Tuning an antibody Fv against an acyl-CoA thioesterase

The target is a YbgC/FadM family acyl-CoA thioesterase from Alphaproteobacteria. The site is a patch of beta strands with an adjoining loop.

Target sequence: MKNHSMNIRVYYEDTDLGGVVYYANYLRFIERARSEWIREIGIDQIKMRDDEKIIFVVTKLKADYLVPASFDDVLTIASKIKVVSPVRAYFYQNIYRGEELLFKAEVCSSNTHC

Starting antibody: VH: QVQLQESGPGLVKPSETLSLTCTVSGFRKKKDYFHWVRQAPGKGLEWLGVIRTGGATHYNTPFTSRLTISVDTSKNQFSLKLSSVTAADTAVYYCARVDEEGKRHWGQGTLVTVSS VL: EIVLTQSPDFQSVTPKEKVTITCRASQSFWDFLHWYQQKPDQSPKLLIKHEFILVSGIPSRFSGSGSGTDFTLTINSLEAEDAATYYCQQFKNGPRTFGQGTKLEIK

HC and LC mark the antibody's heavy and light chains, each numbered sequentially rather than by an antibody scheme. Every structure here is modeled, and every verdict on binding is a prediction drawn from that model, not a measurement. Each design is made from the best one so far, the parent sequence, and its swaps carry forward only if it improves on that parent.

Q: HC Glu101 grazes target Val74, Thr76 and Gly98. What comes of swapping HC glutamate 101 to aspartate?

A: Predicted binding is about the same. The shorter acid still brushes target Val74 and Thr76, and such a marginal contact probably matters little.

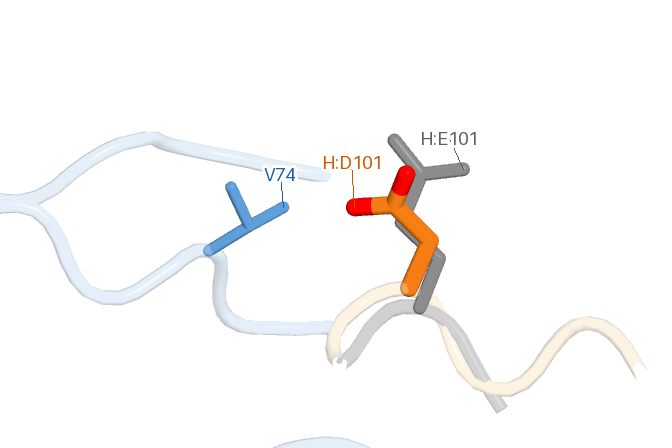
HC glutamate 101 to aspartate near target Val74, with the old side chain gray, the new one orange and the target blue. Dashes in these pictures mark polar contacts in a single prediction; only those that persist from model to model count as bonds in the text.

Q: HC His35 hydrogen-bonds to target Glu99. How does the design fare with HC histidine 35 to arginine?

A: It is a poorer predicted binder, and the model cannot place it reliably. Arginine's charge should suit a glutamate, so the trouble may be a lack of room for the longer side chain.

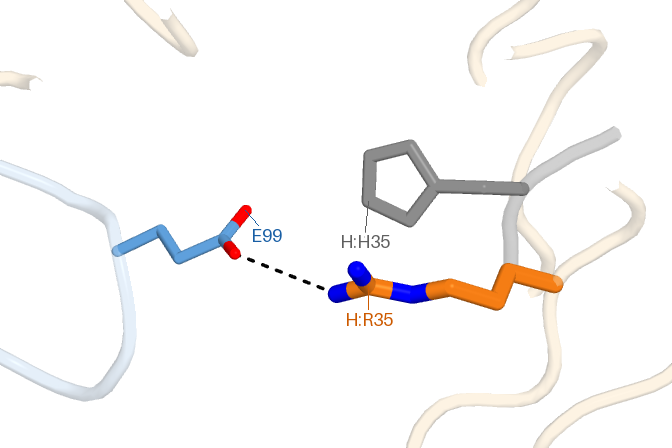
HC histidine 35 to arginine, with target Glu99.

Q: LC Phe52 rests against target Asn3, His4, Ala78 and Lys80. What follows from LC phenylalanine 52 to alanine?

A: The design is level with the parent sequence in predicted binding. Alanine reaches only target Asn3, but HC Tyr33 picks up target Gly98 and the Arg97 backbone, while LC His50 meets target Ala78. These gains may offset the missing ring.

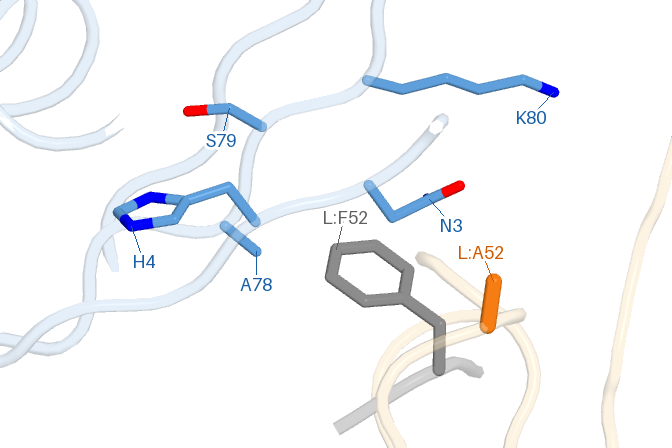
LC phenylalanine 52 to alanine, with target Asn3, His4, Ala78 and Lys80.

Q: HC Lys31 forms a salt bridge with target Asp73 and lies near the like charge of target Arg97. What does HC lysine 31 to histidine do?

A: It gives a better predicted binder, which becomes the parent sequence. Histidine lies against target Arg97, HC Lys30 takes over the bridge to target Asp73, and HC Glu101 settles onto target Val74. A mostly neutral ring likely removes the repulsion while its neighbor preserves the attraction.

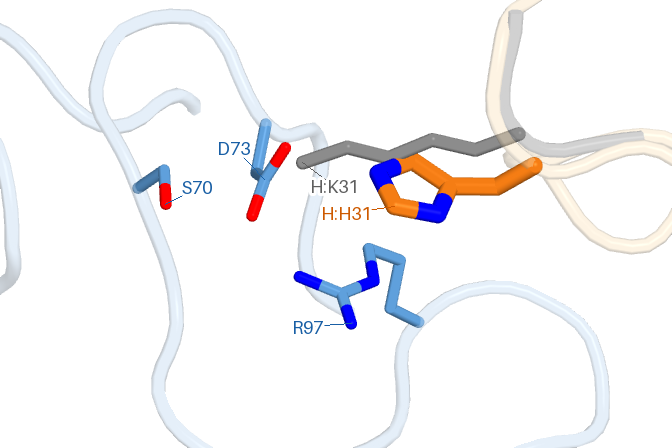
HC lysine 31 to histidine, with target Ser70, Asp73 and Arg97.

Q: LC Asp31 hydrogen-bonds to target Tyr96. What is the effect of LC aspartate 31 to arginine?

A: This design is a far poorer predicted binder. No dependable arrangement of the complex emerges, so contacts cannot explain the drop. A long, positive side chain may simply fit badly here.

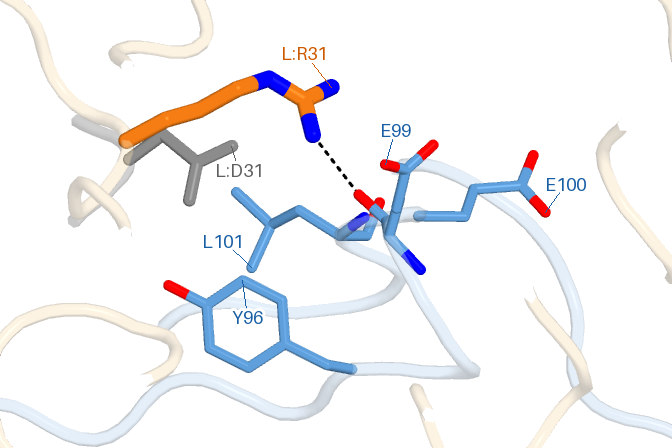
LC aspartate 31 to arginine, with target Tyr96, Glu99, Glu100 and Leu101.

Q: HC Gly102 skims target Gly98, and LC Glu51 forms a salt bridge with target Lys80. What happens with HC glycine 102 to leucine plus LC glutamate 51 to glutamine?

A: The pair makes a poorer predicted binder. Leucine presses on target Gly98 and Glu99, while glutamine holds no lasting contact. The lost charge pair is a plausible cause, though this design cannot separate the swaps.

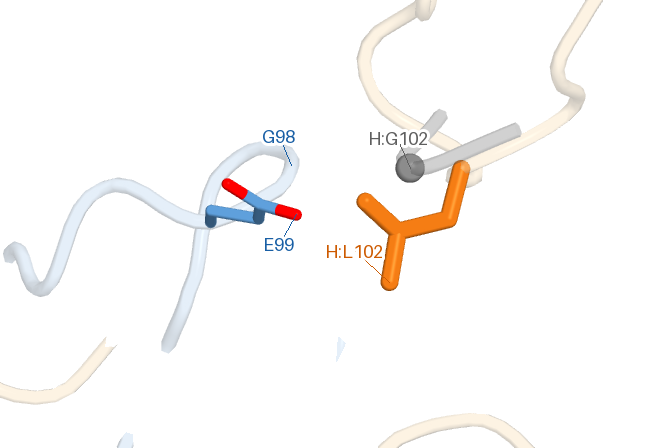
HC glycine 102 to leucine, with target Gly98 and Glu99.

Q: HC Lys30 pairs with target Asp73, and LC Trp30 leans on target Leu101 and Lys104. What about HC lysine 30 to phenylalanine with LC tryptophan 30 to threonine?

A: Predicted binding hardly moves. Neither new residue keeps a steady contact, LC Phe32 loses its packing against target Tyr96, and LC His34 replaces HC His35 in hydrogen-bonding to target Glu99. The contacts do not explain why these losses cost so little.

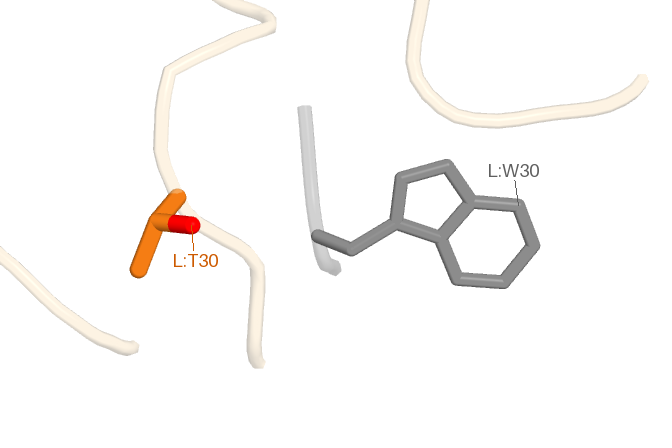
LC tryptophan 30 to threonine, with the old binder laid onto the new pose and no target residue close enough to draw.

Q: HC Lys30 bridges to target Asp73, and HC Gly102 just reaches target Gly98. How do HC lysine 30 to histidine and HC glycine 102 to glutamine fare together?

A: The result is a poorer predicted binder. Histidine finds no stable partner, while glutamine touches target Thr76 and hydrogen-bonds to the Gly98 backbone. The antibody shifts, gaining contacts at target Lys2 and Asn3, but LC His50 leaves target Tyr96 and LC Phe52 leaves target Ala78 and Lys80. Added bulk at HC position 102 may drive the shift, though neither swap is tested alone.

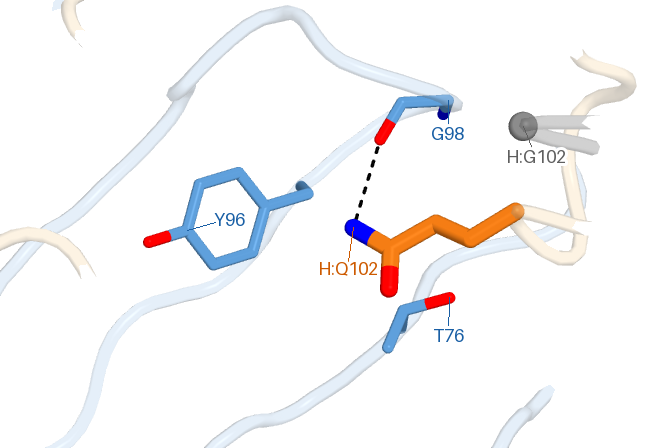
HC glycine 102 to glutamine, with target Thr76, Tyr96 and Gly98.

Q: LC Ile53 sits against target Ser5. Where does LC isoleucine 53 to asparagine lead?

A: It leads to a far poorer predicted binder. Asparagine only brushes target Asn3 and Ser5. Despite some gains elsewhere, HC Arg104 loses its salt bridge to target Glu99, and LC Phe32 its packing with target Tyr96. The branched, nonpolar isoleucine probably helps seat the wider interface.

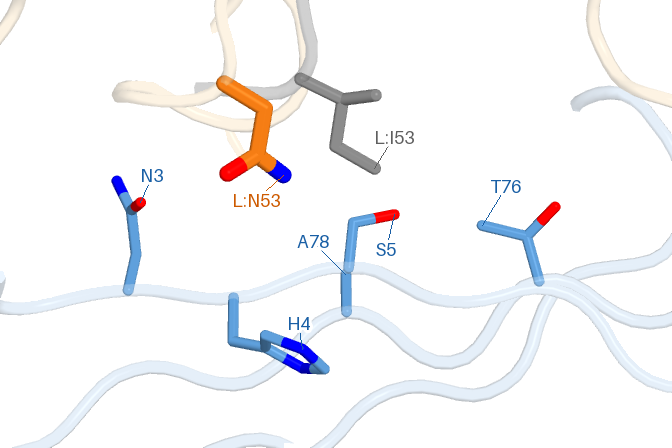
LC isoleucine 53 to asparagine, with target Asn3, Ser5, Thr76 and Ala78.

Q: HC Glu100 hydrogen-bonds to the backbone of target Val74 and Gly98, near the like charge of Asp73. LC Phe52 covers target Asn3, Ala78 and Lys80. What results from HC glutamate 100 to leucine with LC phenylalanine 52 to valine?

A: The design is a far poorer predicted binder, with no trustworthy placement on the target. Leucine's side chain cannot hydrogen-bond and valine covers less surface than a ring, but the blame cannot be assigned to either.

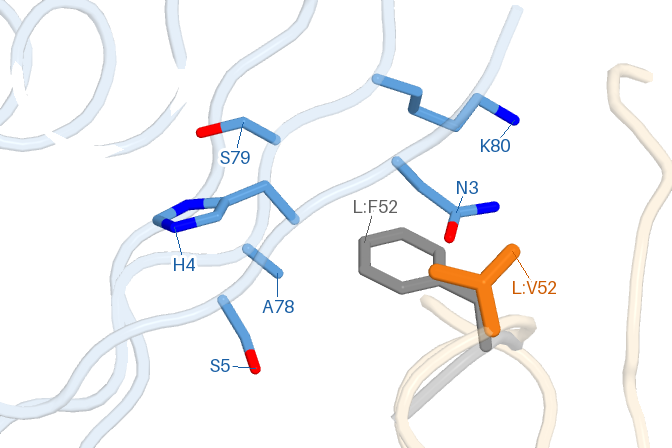
LC phenylalanine 52 to valine, laid onto the earlier design's pose, with target Asn3, Ala78 and Lys80.

Q: LC Phe52 contacts target Asn3, Ala78 and Lys80, and LC Ile53 contacts target Ser5. What do LC phenylalanine 52 to asparagine and LC isoleucine 53 to threonine do?

A: Together they give a far poorer predicted binder, whose position on the target is uncertain. Making both residues small and polar likely removes a hydrophobic patch that rests on the strands.

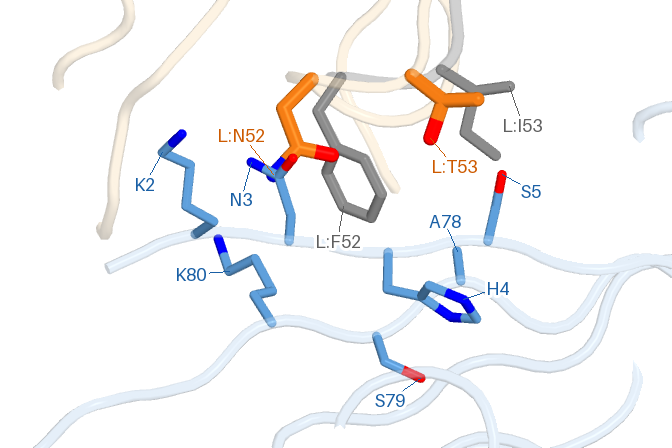
LC phenylalanine 52 to asparagine and isoleucine 53 to threonine, laid onto the earlier design's pose, with target Asn3, Ser5, Ala78 and Lys80.

Q: LC Glu51 makes a salt bridge with target Lys80. How does LC glutamate 51 to alanine turn out?

A: The alanine design is a poorer predicted binder. The new residue has no persistent target contact. Since the earlier glutamine design also loses this bridge and also falls behind, the negative charge appears useful.

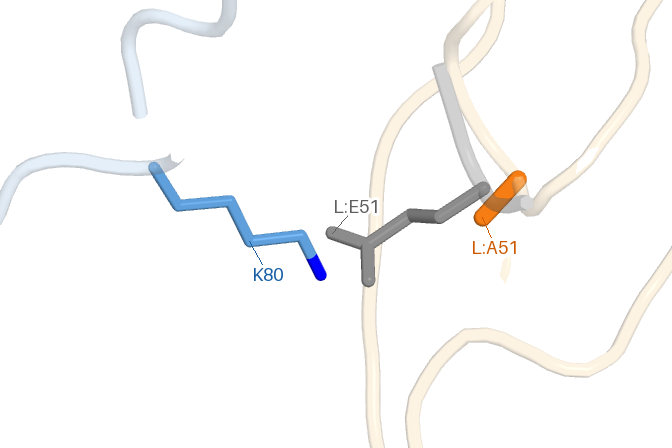
LC glutamate 51 to alanine, with target Lys80.

Q: LC Phe52 lies across target Asn3, Ala78 and Lys80. What comes of LC phenylalanine 52 to glutamine?

A: A poorer predicted binder results. Glutamine touches target Lys2 and hydrogen-bonds to Asn3 but leaves Ala78 and Lys80, and extra contacts from HC Tyr33 do not make up the difference. Because alanine is tolerated in the starting antibody, the cost may lie more in partly burying a polar amide than in losing the ring.

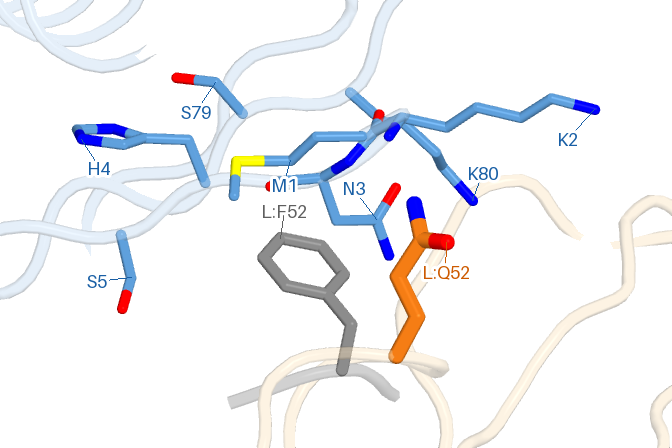
LC phenylalanine 52 to glutamine, with target Lys2, Asn3 and Lys80.

Q: HC Val98 grazes target Glu99, while LC Phe32 contacts target Ala78, Lys80, Asn94 and Tyr96. What happens with HC valine 98 to threonine and LC phenylalanine 32 to asparagine?

A: This design is a far better predicted binder, and both swaps enter the parent sequence. Threonine sits against target Glu99 and hydrogen-bonds to it, and HC His35 also packs there. Asparagine keeps only target Tyr96. A hydroxyl on a valine-sized side chain plausibly suits the carboxylate, and the smaller LC residue may ease crowding, but neither swap can claim the gain alone.

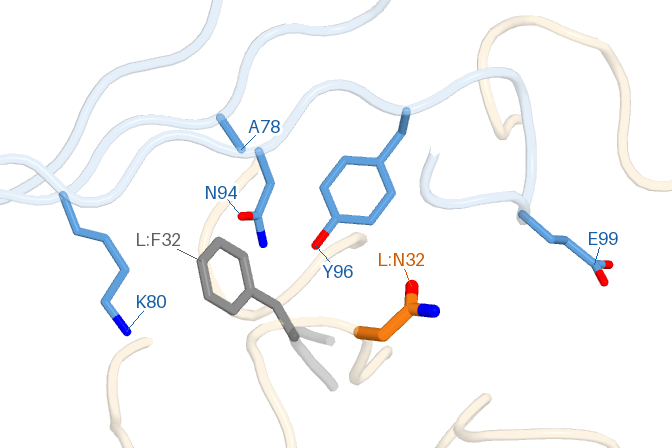
LC phenylalanine 32 to asparagine, with target Ala78, Lys80, Asn94, Tyr96 and Glu99.

Q: HC Tyr33 touches target Glu99 and hydrogen-bonds to target Glu100, and LC Asp31 has a backbone hydrogen bond to target Tyr96. What about HC tyrosine 33 to threonine with LC aspartate 31 to phenylalanine?

A: The pair yields a better predicted binder and is carried forward. Threonine has no regular contact, but phenylalanine spreads over target Ala78, Ser79, Lys80, Tyr92, Asn94 and Tyr96. Beside it, LC Trp30 meets target Lys80 and LC Asn32 hydrogen-bonds to target Tyr96. Meanwhile HC Lys30 loses its links to target Phe71 and Asp73, HC His35 loses its hydrogen bond to target Glu99, and HC Lys29 nears the like charge of target Arg9. Broad aromatic packing may outweigh these costs, although the swaps are tested only together.

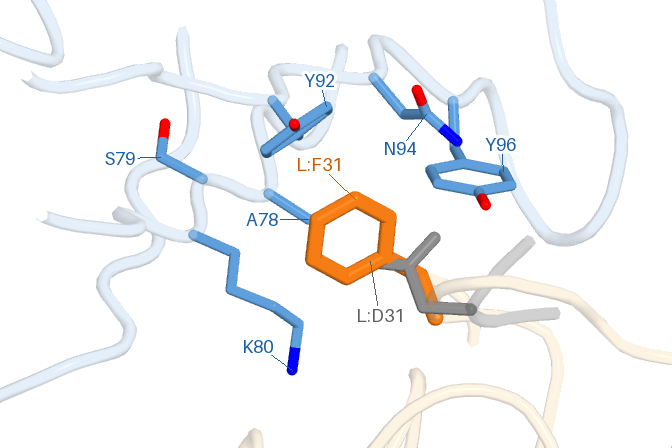
LC aspartate 31 to phenylalanine, with target Ala78, Ser79, Lys80, Tyr92, Asn94 and Tyr96.

Q: HC Glu100 lies near target Asp73, rests on Arg97 and hydrogen-bonds to the backbone of Val74 and Gly98. What does HC glutamate 100 to glutamine change?

A: It is neither a better nor a poorer predicted binder. Glutamine lies against target Asp73 and Val74 and keeps the backbone bond to Gly98, but gives up the Val74 hydrogen bond and the Arg97 contact. Relief from repulsion, here and between HC Lys29 and target Arg9, may balance those losses.

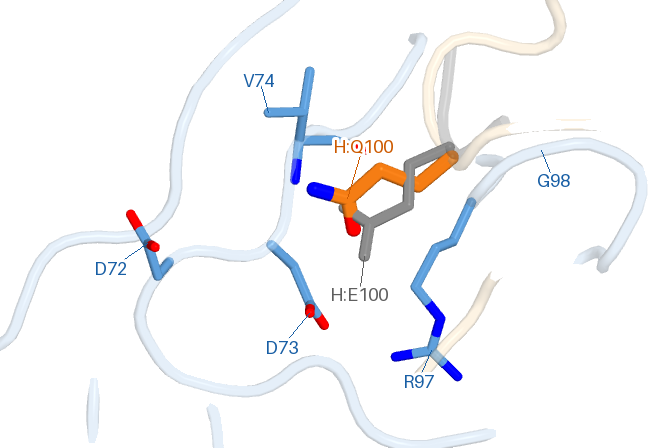
HC glutamate 100 to glutamine, with target Asp73, Val74, Arg97 and Gly98.

Q: HC Arg52 forms a salt bridge with target Glu100, and the antibody's own HC Glu100 engages target Val74, Arg97 and Gly98. How does HC arginine 52 to lysine fare alongside HC glutamate 100 to glutamine?

A: Predicted binding stays close to that of the parent sequence. Lysine keeps the salt bridge, and glutamine hydrogen-bonds to the backbone of target Val74 and Gly98. These conservative swaps seem to preserve the main interactions.

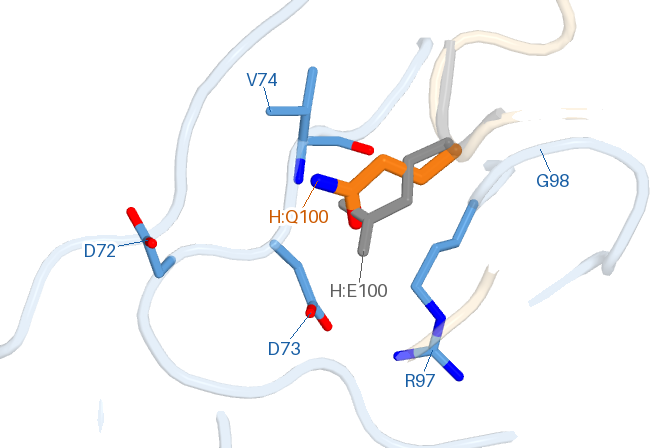
HC glutamate 100 to glutamine, with target Asp72, Asp73, Val74, Arg97 and Gly98.

Q: HC Asp99 makes glancing contact with target Gly98. What follows from HC aspartate 99 to asparagine?

A: The design is a comparable predicted binder. Asparagine touches target Gly98 just as lightly, suggesting that the charge contributes little.

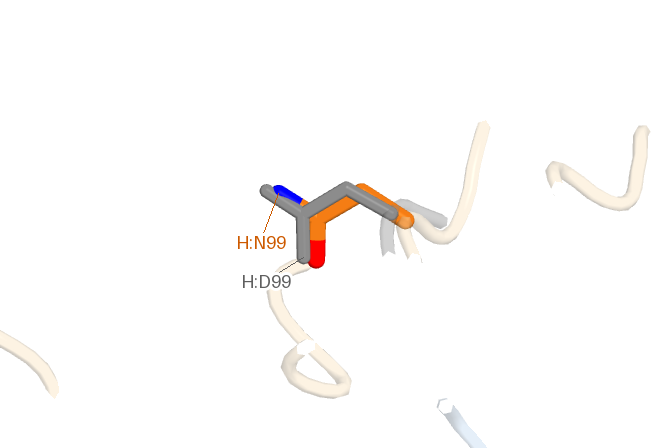
HC aspartate 99 to asparagine, with no target residue close enough to draw.

The best design overall carries HC His31, Thr33 and Thr98 with LC Phe31 and Asn32. It is a far better predicted binder than the starting antibody, and its interface is modeled with confidence.

Final antibody: VH: QVQLQESGPGLVKPSETLSLTCTVSGFRKKHDTFHWVRQAPGKGLEWLGVIRTGGATHYNTPFTSRLTISVDTSKNQFSLKLSSVTAADTAVYYCARTDEEGKRHWGQGTLVTVSS VL: EIVLTQSPDFQSVTPKEKVTITCRASQSFWFNLHWYQQKPDQSPKLLIKHEFILVSGIPSRFSGSGSGTDFTLTINSLEAEDAATYYCQQFKNGPRTFGQGTKLEIK

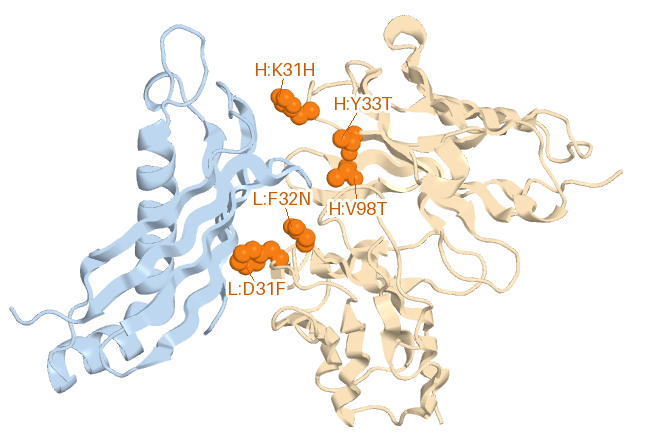
The whole final complex, with the target pale blue, the antibody pale orange and side chains that differ from the start as orange spheres.

On the target's strands, the predictions favor nonpolar cover from the light chain. That means an aromatic ring at LC 31 over the patch around target Ala78, Tyr92 and Tyr96, a small polar neighbor at LC 32, and a hydrophobic side chain at LC 53 against target Ser5. They also favor an acid at LC 51 to pair with target Lys80.

At the target's acidic loop, the predictions favor polar and positive partners. HC Thr98, HC Arg104, LC His34 and LC Arg96 surround target Glu99, a positive residue at HC 52 meets target Glu100, and glutamate or glutamine at HC 100 keeps the backbone bond to target Gly98. Beside target Arg97, histidine is preferred to lysine at HC 31. The support for LC Phe31, LC Asn32 and HC Thr98 comes only from paired swaps.

The predictions disfavor arginine at HC 35 or LC 31, polar amides at LC 52 or 53, and loss of the charge at LC 51. Less certainly, they disfavor bulky side chains in place of HC Gly102.